Minibinder edits against a cyanobacterial PIN domain protein

A tyrosine projecting from a helix marked the binding site on this PIN domain-containing protein from Cyanophyceae. Around it lay several glutamates, a few nonpolar residues and the edge of a strand. The binder was a 64-residue helical minibinder. All structures and binding outcomes here were model predictions, and experiments might disagree.

Target sequence: MIVFIDSGVLGLLTNPYKMDAAKDCEEWLYALLARGVYICSSQLCDYEIRRSLILISQNKPKSSSIQNLDELQEIISFLPIDWELLKEASTLWASARSQGIPTADNKSLDIDIIICSHWQKLKEEFPGRYIVIATTNVKHLSRFAEAKNWVDIQF

Starting binder: MTPEERFERKWRVILRALRRYGGNDPEEIAEFRRAVRELFDAGDSDPETVQEFLAVALDAIRRR

This is the structural model for those sequences.
């Protein structure tokens, strides 16, 4: 089983206040790792979370959330953004629009479509493996990828 | 960041996972640290390799 974690799940994992959902999400991550589940994310998901964490922390001497994000890079593969990924994402975006499925505006970066491209590339690279996107919001991901709320992913 | 600082960050993350699953035996932890050091010095400590190490180490801890 391969689990791709999106920005929402990454946000829970970087929260230094390990209470409620953030605590449960960290326990969930380590339980999957202990079972040999392959866990990855994207450099795009890092970018999405990091820009917000930097903005919030500008008036603080140090940020535990940014440290937690940096530490996750030691155990989670953050997949690169390359030309091939973006070409696939462009195809998915156009396909969605021609079918009347909502996507980001022409002048906006559609992060959900790019994440679905990561999922499709993983499926091509690891045929026969179950590959799922772990998210906090399934809506826009499930049209082009196998996506579940992280609480519904167990091994 | 110095190579030693990079190793210590990687080890700290791994150690946190080991302790969460009952890895408290000092001799066992020392053996795991040496194994991680060898991977790091060989340039084989990418996240995929670390995840494989954790799966094996956590399974060993659970079976004892």
């Amino acid at each position: 089983m391969i689990v791709f974690i999106d920005s929402g799940v990454l946000g829970l994992l970087t929260n230094p206040y390990k209470m409620d959902a953030a605590k449960d999400c960290e326990e969930w991550l380590y339980a999957l790792l202990a079972r040999g589940v392959y866990i990855c994310s994207s450099q795009l998901c890092d970018y999405e979370i990091r820009r917000s964490l930097i903005l919030i922390s500008q008036n603080k001497p140090k940020s535990s959330s940014i440290q937690n994000l940096d530490e996750l890079q030691e155990i989670i593969s953050f997949l690169p953004i390359d030309w091939e990924l973006l070409k696939e994402a462009s195809t998915l975006w156009a396909s969605a629009r021609s079918q009347g499925i909502p996507t980001a505006d022409n002048k906006s970066l559609d992060i959900d479509i790019i994440i679905c491209s990561h999922w499709q590339k993983l499926k091509e690279e690891f045929p026969g493996r179950y590959i799922v996107i772990a998210t906090t919001n399934v809506k826009h991901l499930s049209r082009f990828a196998e996506a579940k709320n992280w609480v519904d992913i167990q091994f | 960041m110095t190579p030693e600082e990079r190793f210590e960050r990687k080890w700290r993350v791994i150690l946190r996972a080991l302790r969460r699953y009952g890895g408290n035996d000092p001799e066992e932890i020392a053996e795991f640290r040496r194994a991680v050091r060898e991977l790091f010095d060989a340039g084989d400590s990418d996240p995929e390799t670390v995840q494989e190490f954790l799966a094996v180490a956590l399974d060993a801890i659970r079976r004892r």

At the start, binder helix 1 paired Arg9, Lys10, Arg12, Arg16 and Arg20 with the target's Glu26, Glu71 and Glu74, and covered its Tyr30. Helix 3 lay along target residues 33 to 39 and 74 to 77. Each variant was built on the baseline, the best design up to that point, and edits always refer to the binder.

Prediction placed R9Y+P47R+A55L far below the baseline, with no reliable binding pose. Binder Arg9 had formed a salt bridge with target Glu74, which tyrosine cannot do. Binder Pro47 had rested against target residues 74 to 77, where a long, charged arginine may have fitted poorly.

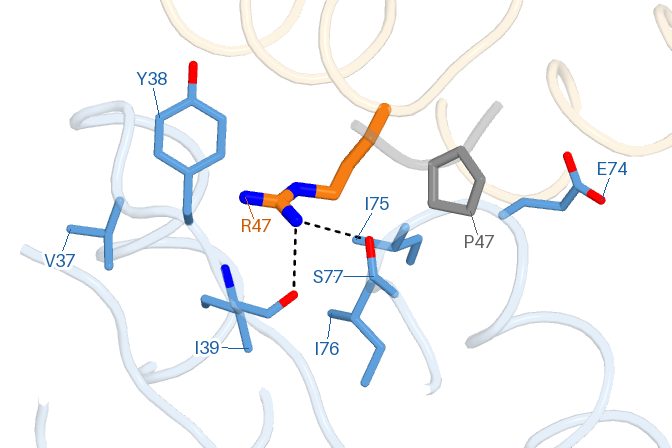
P47R near target Glu74 to Ser77, with the old side chain gray, the new one orange and target residues blue. Dashes in these pictures mark polar contacts in a single prediction; a bond that most other predictions lack is treated as absent in the text.

Set against the baseline, K10L+E48D+A55P was predicted to be far inferior and found no dependable pose. It removed binder Lys10's salt bridge to target Glu74 and shortened binder Glu48, which had hydrogen bonded to target Tyr38 and Ser77. A proline at 55 could also have kinked helix 3.

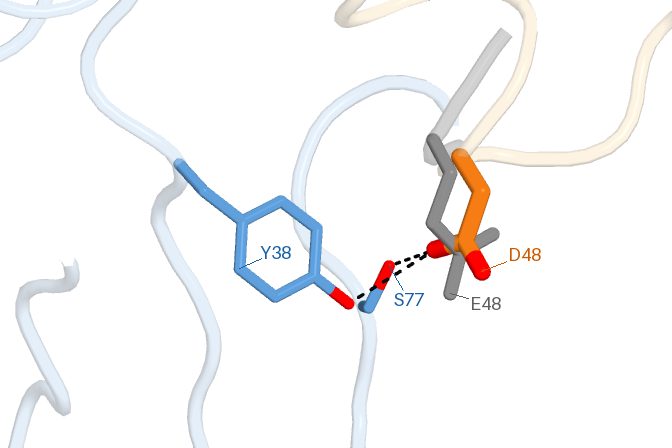
E48D beside target Tyr38 and Ser77.

In the modelled complex, R20K+P47I+L58A bound far less favorably, and its placement was uncertain. Lysine kept the charge with which binder Arg20 had met target Glu26, but alanine offered less surface than binder Leu58 had laid on target Ala34. No single edit could be blamed.

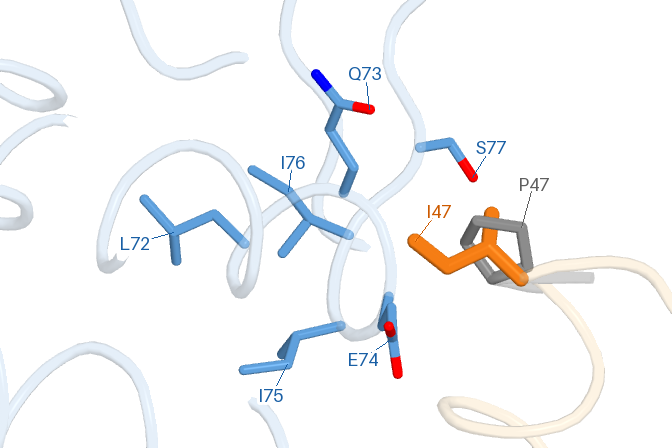
P47I beside target Glu74, Ile75, Ile76 and Ser77.

By the predictions, K10R+Q51A was a large loss, again without a trustworthy pose. Binder Gln51 had packed against target Leu33, Tyr38 and Ile39 while hydrogen bonding to the backbone of Ile39 and Ile75. Alanine cannot make those bonds, making it the likelier cause, since K10R kept its charge.

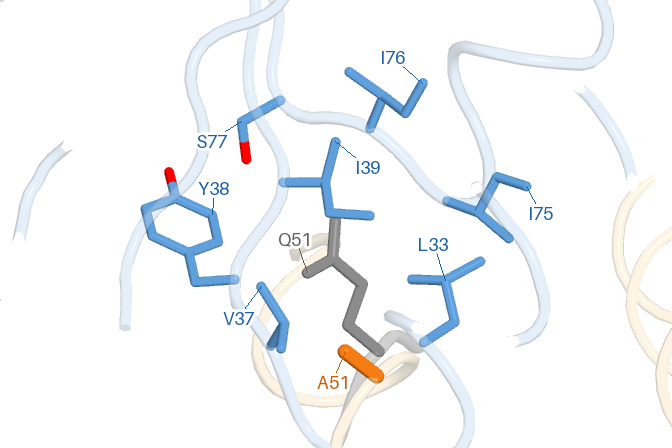
Q51A among target Leu33, Tyr38, Ile39 and Ile75.

The computed ranking put K10N+V13I far below the baseline, and no clear pose emerged. Asparagine gave up the charge facing target Glu74. Binder Val13 had sat among target Glu71, Glu74 and Ile75, where even one extra carbon may have caused crowding.

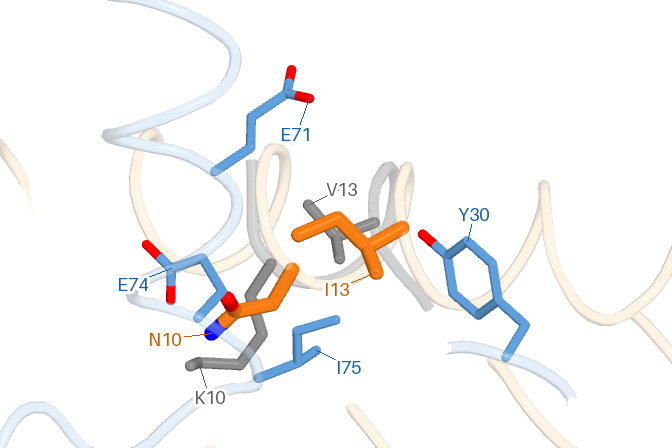
V13I and K10N overlaid on the baseline pose, near target Glu71, Glu74 and Ile75.

V13T+P47R+E48Q was predicted to bind much more weakly than the baseline and could not be placed reliably. Threonine has valine's shape but would bring a hydroxyl toward the target's nonpolar Ile75. Arginine again displaced binder Pro47, and Gln48 removed a charge beside target Tyr38.

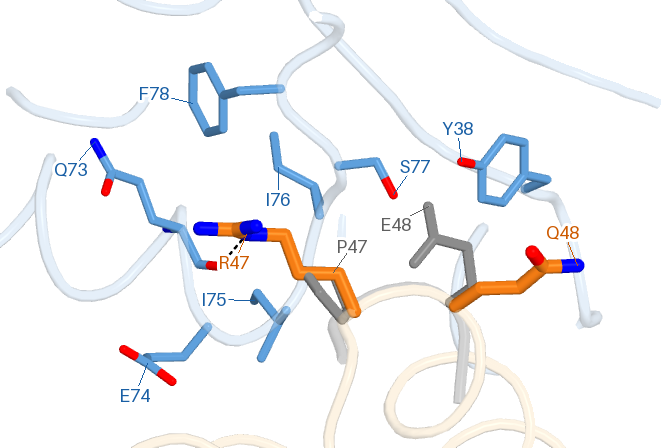
P47R and E48Q near target Tyr38 and Glu74 to Ser77.

Modelled with the target, V13N+P47M+Q51L bound far less favorably and had no settled pose. Asparagine made the binder's contact with target Ile75 polar, and methionine replaced a compact ring with a flexible chain. Leucine roughly matched binder Gln51 in size but lacked its amide for bonding to the target backbone.

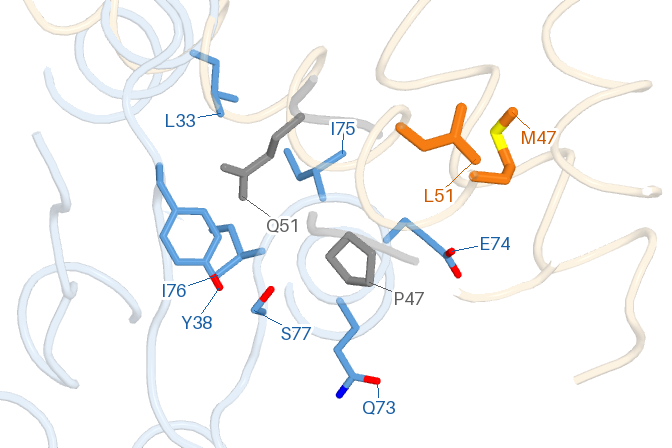
Q51L and P47M overlaid on the baseline pose, near target Leu33, Tyr38 and Ile75.

K10N+A55Y came out as a large predicted loss, with no credible pose. Besides losing the salt bridge to target Glu74, it put a bulky ring where binder Ala55 had only grazed target Leu33, Ala34 and Gly36. That gap may have been too shallow for it.

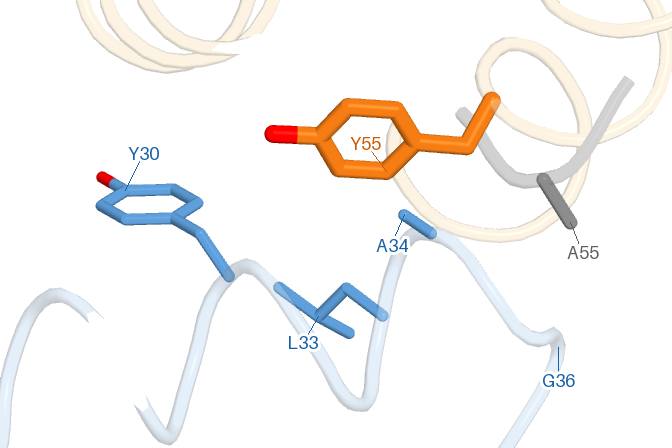
A55Y overlaid on the baseline pose, near target Leu33, Ala34 and Gly36.

Prediction placed P47I+A55N+L58I below the baseline. Binder Ile47 and Ile58 kept their predecessors' contacts, and Asn55 added a hydrogen bond to the backbone of target Gly36. However, binder Lys10 stopped packing on target Glu74, and binder Glu48 lost its hydrogen bonds to target Tyr38 and Ser77, suggesting a shift in how the binder sat.

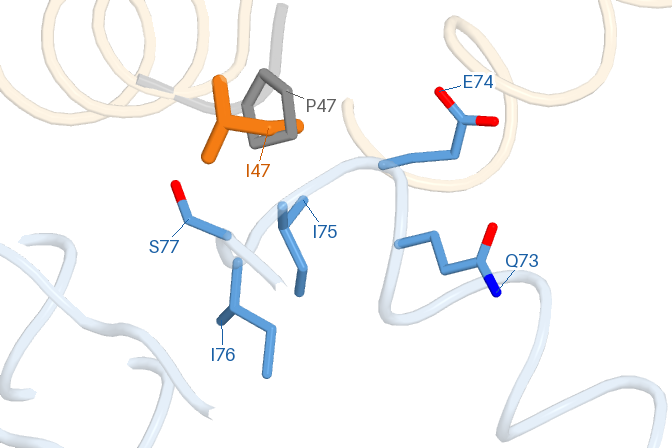
P47I against target Gln73 to Ser77.

Compared with the baseline, R20E+L58E was predicted to be far inferior, and its pose was unresolved. Position 20 now presented a negative charge to target Glu26, its former salt-bridge partner, which probably repelled it. Position 58 brought a second carboxylate to the nonpolar target Ala34.

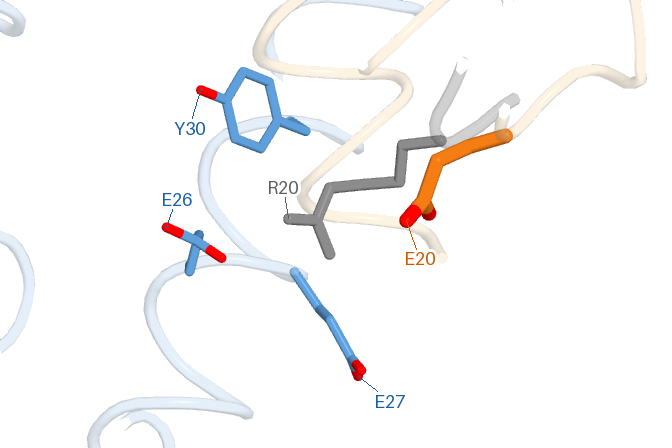
R20E overlaid on the baseline pose, near target Glu26, Glu27 and Tyr30.

In the modelled complex, Y21M+N24K+D59S bound far more favorably, and it became the baseline. Binder Met21 kept Tyr21's packing on target Tyr30 but lost the contact with Ala34 and the hydrogen bond to Ala31's backbone. Binder Lys24 and Ser59 made no lasting contact, binder Gln51 eased off target Tyr38, and binder Arg62 approached the like-charged target Arg35. These contacts did not explain the gain. A more positive binder may have suited the acidic site, but that was not tested separately.

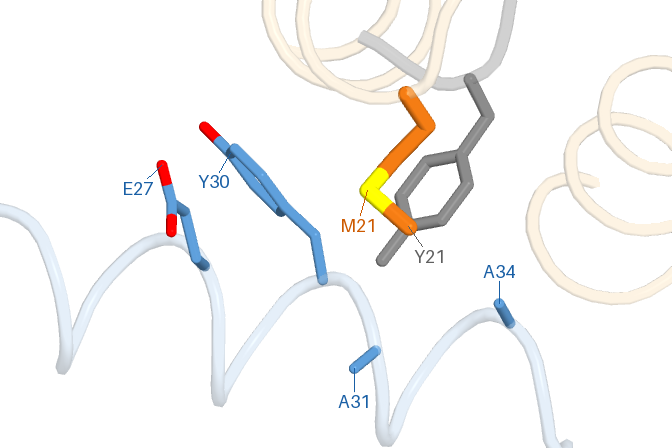
Y21M beside target Tyr30, Ala31 and Ala34.

By the predictions, E5Q+R20V was a gain, and both edits were carried forward. Binder Val20 still packed on target Tyr30 but gave up the salt bridge to Glu26. Binder Arg16 took that over, leaving target Glu71, and binder Leu58 gained contact with Tyr30. Closer nonpolar packing around the ring may have helped, though a contribution from Gln5, away from the interface, could not be excluded.

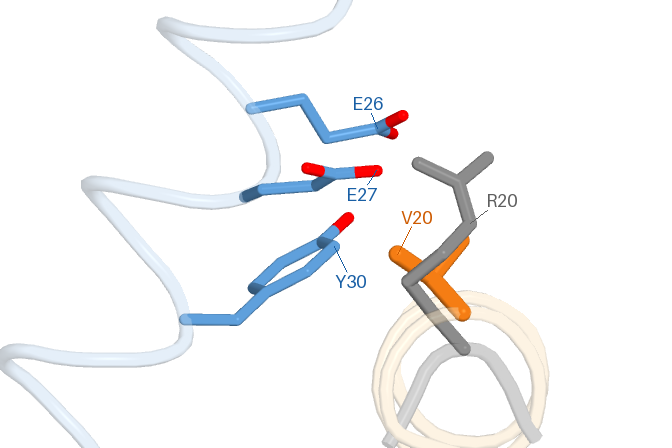
R20V beside target Glu26, Glu27 and Tyr30.

The computed ranking put E48R+L58I+R62D below the baseline. Binder Arg48 lay against target Tyr38 without the earlier hydrogen bonds, and binder Ile58 kept target Ala34 but lost Tyr30. Binder Pro47 also slipped off target Glu74. Removing the like-charge pairing with target Arg35 and adding packing on target Glu71 and Ile75 apparently did not compensate.

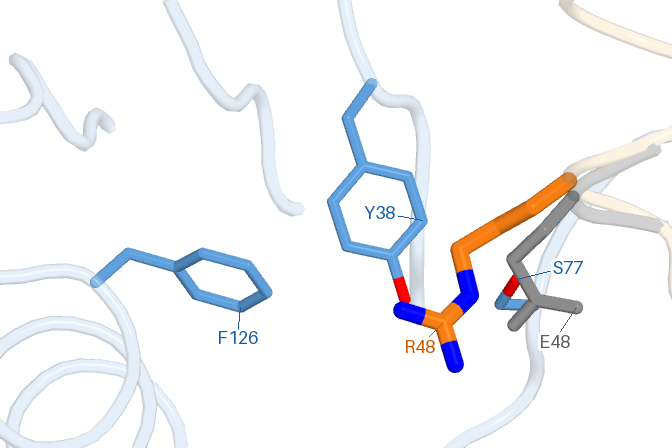
E48R near target Tyr38, Ser77 and Phe126.

Against the baseline, predicted binding for L54F+S59H was far inferior. Binder Phe54 pressed on target Leu33, which Leu54 had only brushed, and binder His59 lost Ser59's slight contact with target Ala34. The contacts did not account for so large a drop, though the phenyl ring may have strained the binder's own packing.

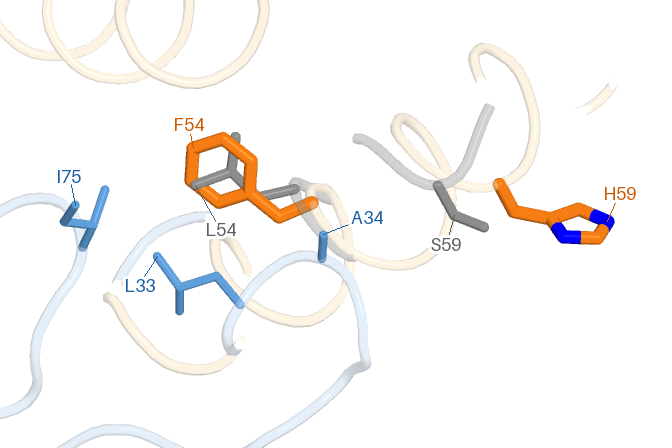
L54F and S59H near target Leu33, Ala34 and Ile75.

Modelled with the target, I29L+E38A bound about as favorably as the baseline and was not kept. Both positions lay on binder helix 2, with no steady target contact before or after. Binder Arg9 picked up packing on target Glu71, to no evident benefit.

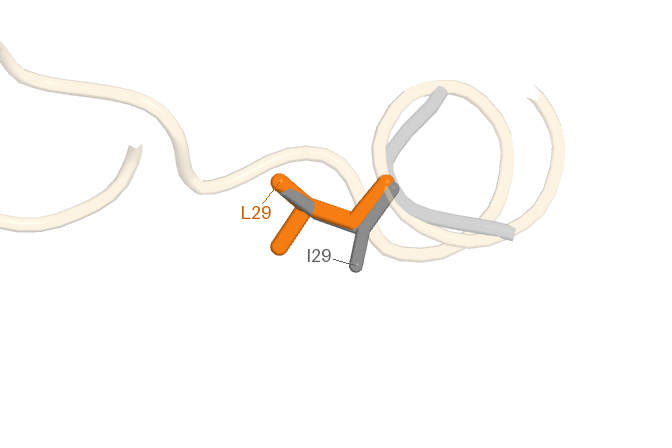
I29L, with no target residue close enough to draw.

K10Y+V20M+A55F was a large predicted loss and gave no reliable pose. All three side chains grew. Binder Tyr10 could not form the salt bridge to target Glu74, while Met20 and Phe55 may have crowded target Tyr30 and the surface around Ala34, respectively.

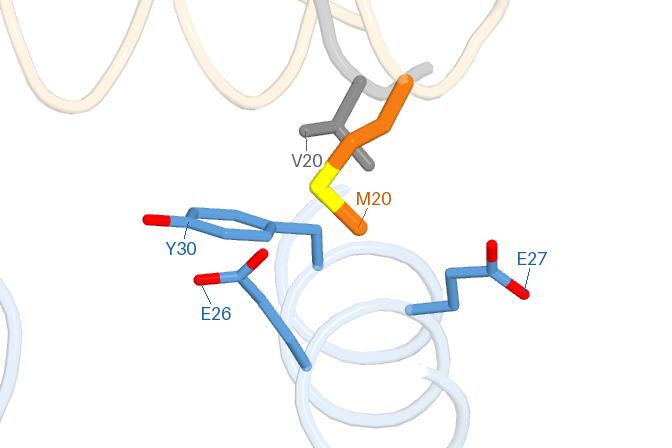
V20M beside target Glu26, Glu27 and Tyr30.

Prediction placed R9H+R12K+Q51E far below the baseline, with its pose in doubt. Binder Arg9 had by then bonded to the backbone of target Asp70 as well as pairing with Glu74, and histidine is shorter and mostly neutral. Lys12 kept the charge facing target Glu71. Glu51, unlike glutamine, would ordinarily have no side-chain hydrogen to donate to a backbone carbonyl.

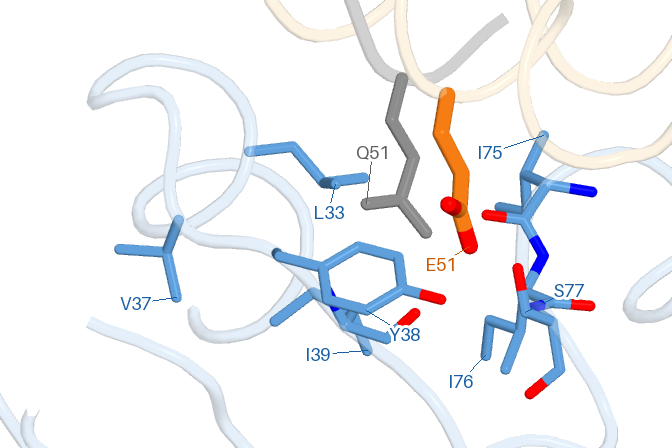
Q51E overlaid on the baseline pose, near target Leu33, Tyr38, Ile39 and Ile75.

Set against the baseline, E48A+V50I+R62L was predicted to be superior, and it took over. Binder Ala48 gave up the hydrogen bonds to target Tyr38 and Ser77, so they were evidently dispensable here. Binder Ile50 offered target Ile75 more nonpolar surface than valine had. Binder Leu62 grazed target Ala34 and ended the like-charge pairing with Arg35. Either of the last two changes could have contributed.

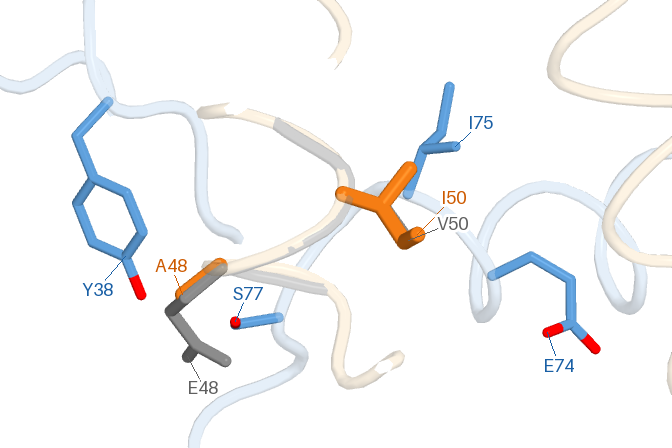
E48A and V50I near target Tyr38, Ile75 and Ser77.

In the modelled complex, I50V+L54S+L62I bound far less favorably. Binder Val50 lost the packing on target Ile75, and binder Pro47 came away from Glu74 and Ile75. The small, polar Ser54 no longer reached target Leu33, while Ile62 changed little. A new hydrogen bond from binder Ser59 to the backbone of target Ala34 was apparently outweighed by the thinner nonpolar packing, and binder Arg16 also neared the like-charged target Lys18.

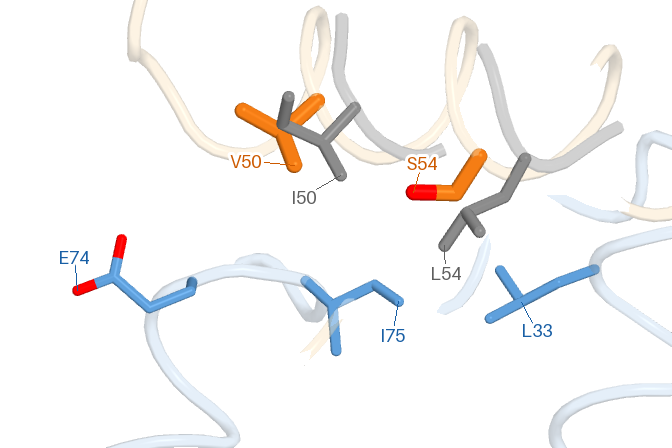
I50V and L54S near target Leu33, Glu74 and Ile75.

The best design overall carried E5Q+R20V+Y21M+N24K+E48A+V50I+D59S+R62L. It was predicted to bind far better than the start, with a confidently modelled interface.

Final binder: MTPEQRFERKWRVILRALRVMGGKDPEEIAEFRRAVRELFDAGDSDPATIQEFLAVALSAILRR

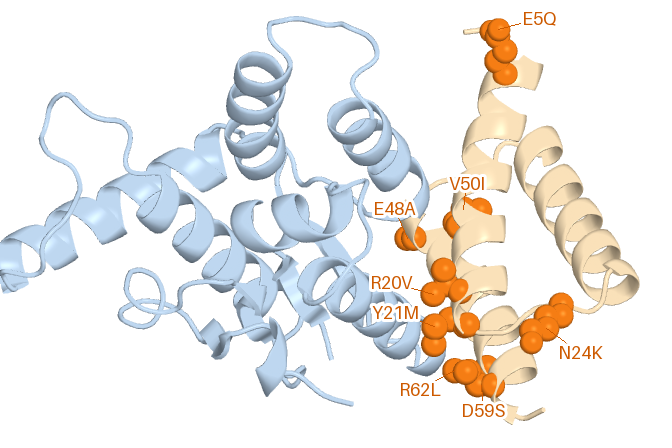
The final complex, with the target pale blue, the binder pale orange and the changed side chains as orange spheres.

Since every variant combined edits, the preferences at single positions remained inferences. The predictions favored a positive helix 1, with binder Arg9 and Lys10 at target Glu74, Arg12 at Glu71 and Arg16 at Glu26. They favored nonpolar side chains of modest size around two target residues: binder Ala17, Val20, Met21 and Leu58 on Tyr30, and binder Val13, Pro47 and Ile50 on Ile75. Binder Gln51 supplied an amide for the backbone of target Ile39 and Ile75, whereas alanine sufficed at 48.

The predictions disfavored variants that replaced binder Lys10, Val13, Pro47 or Gln51, enlarged Ala55, swapped Leu54 for a much larger or a polar residue, or put acids at 20 and 58. Extra hydrogen bonds did not make up for disturbed packing.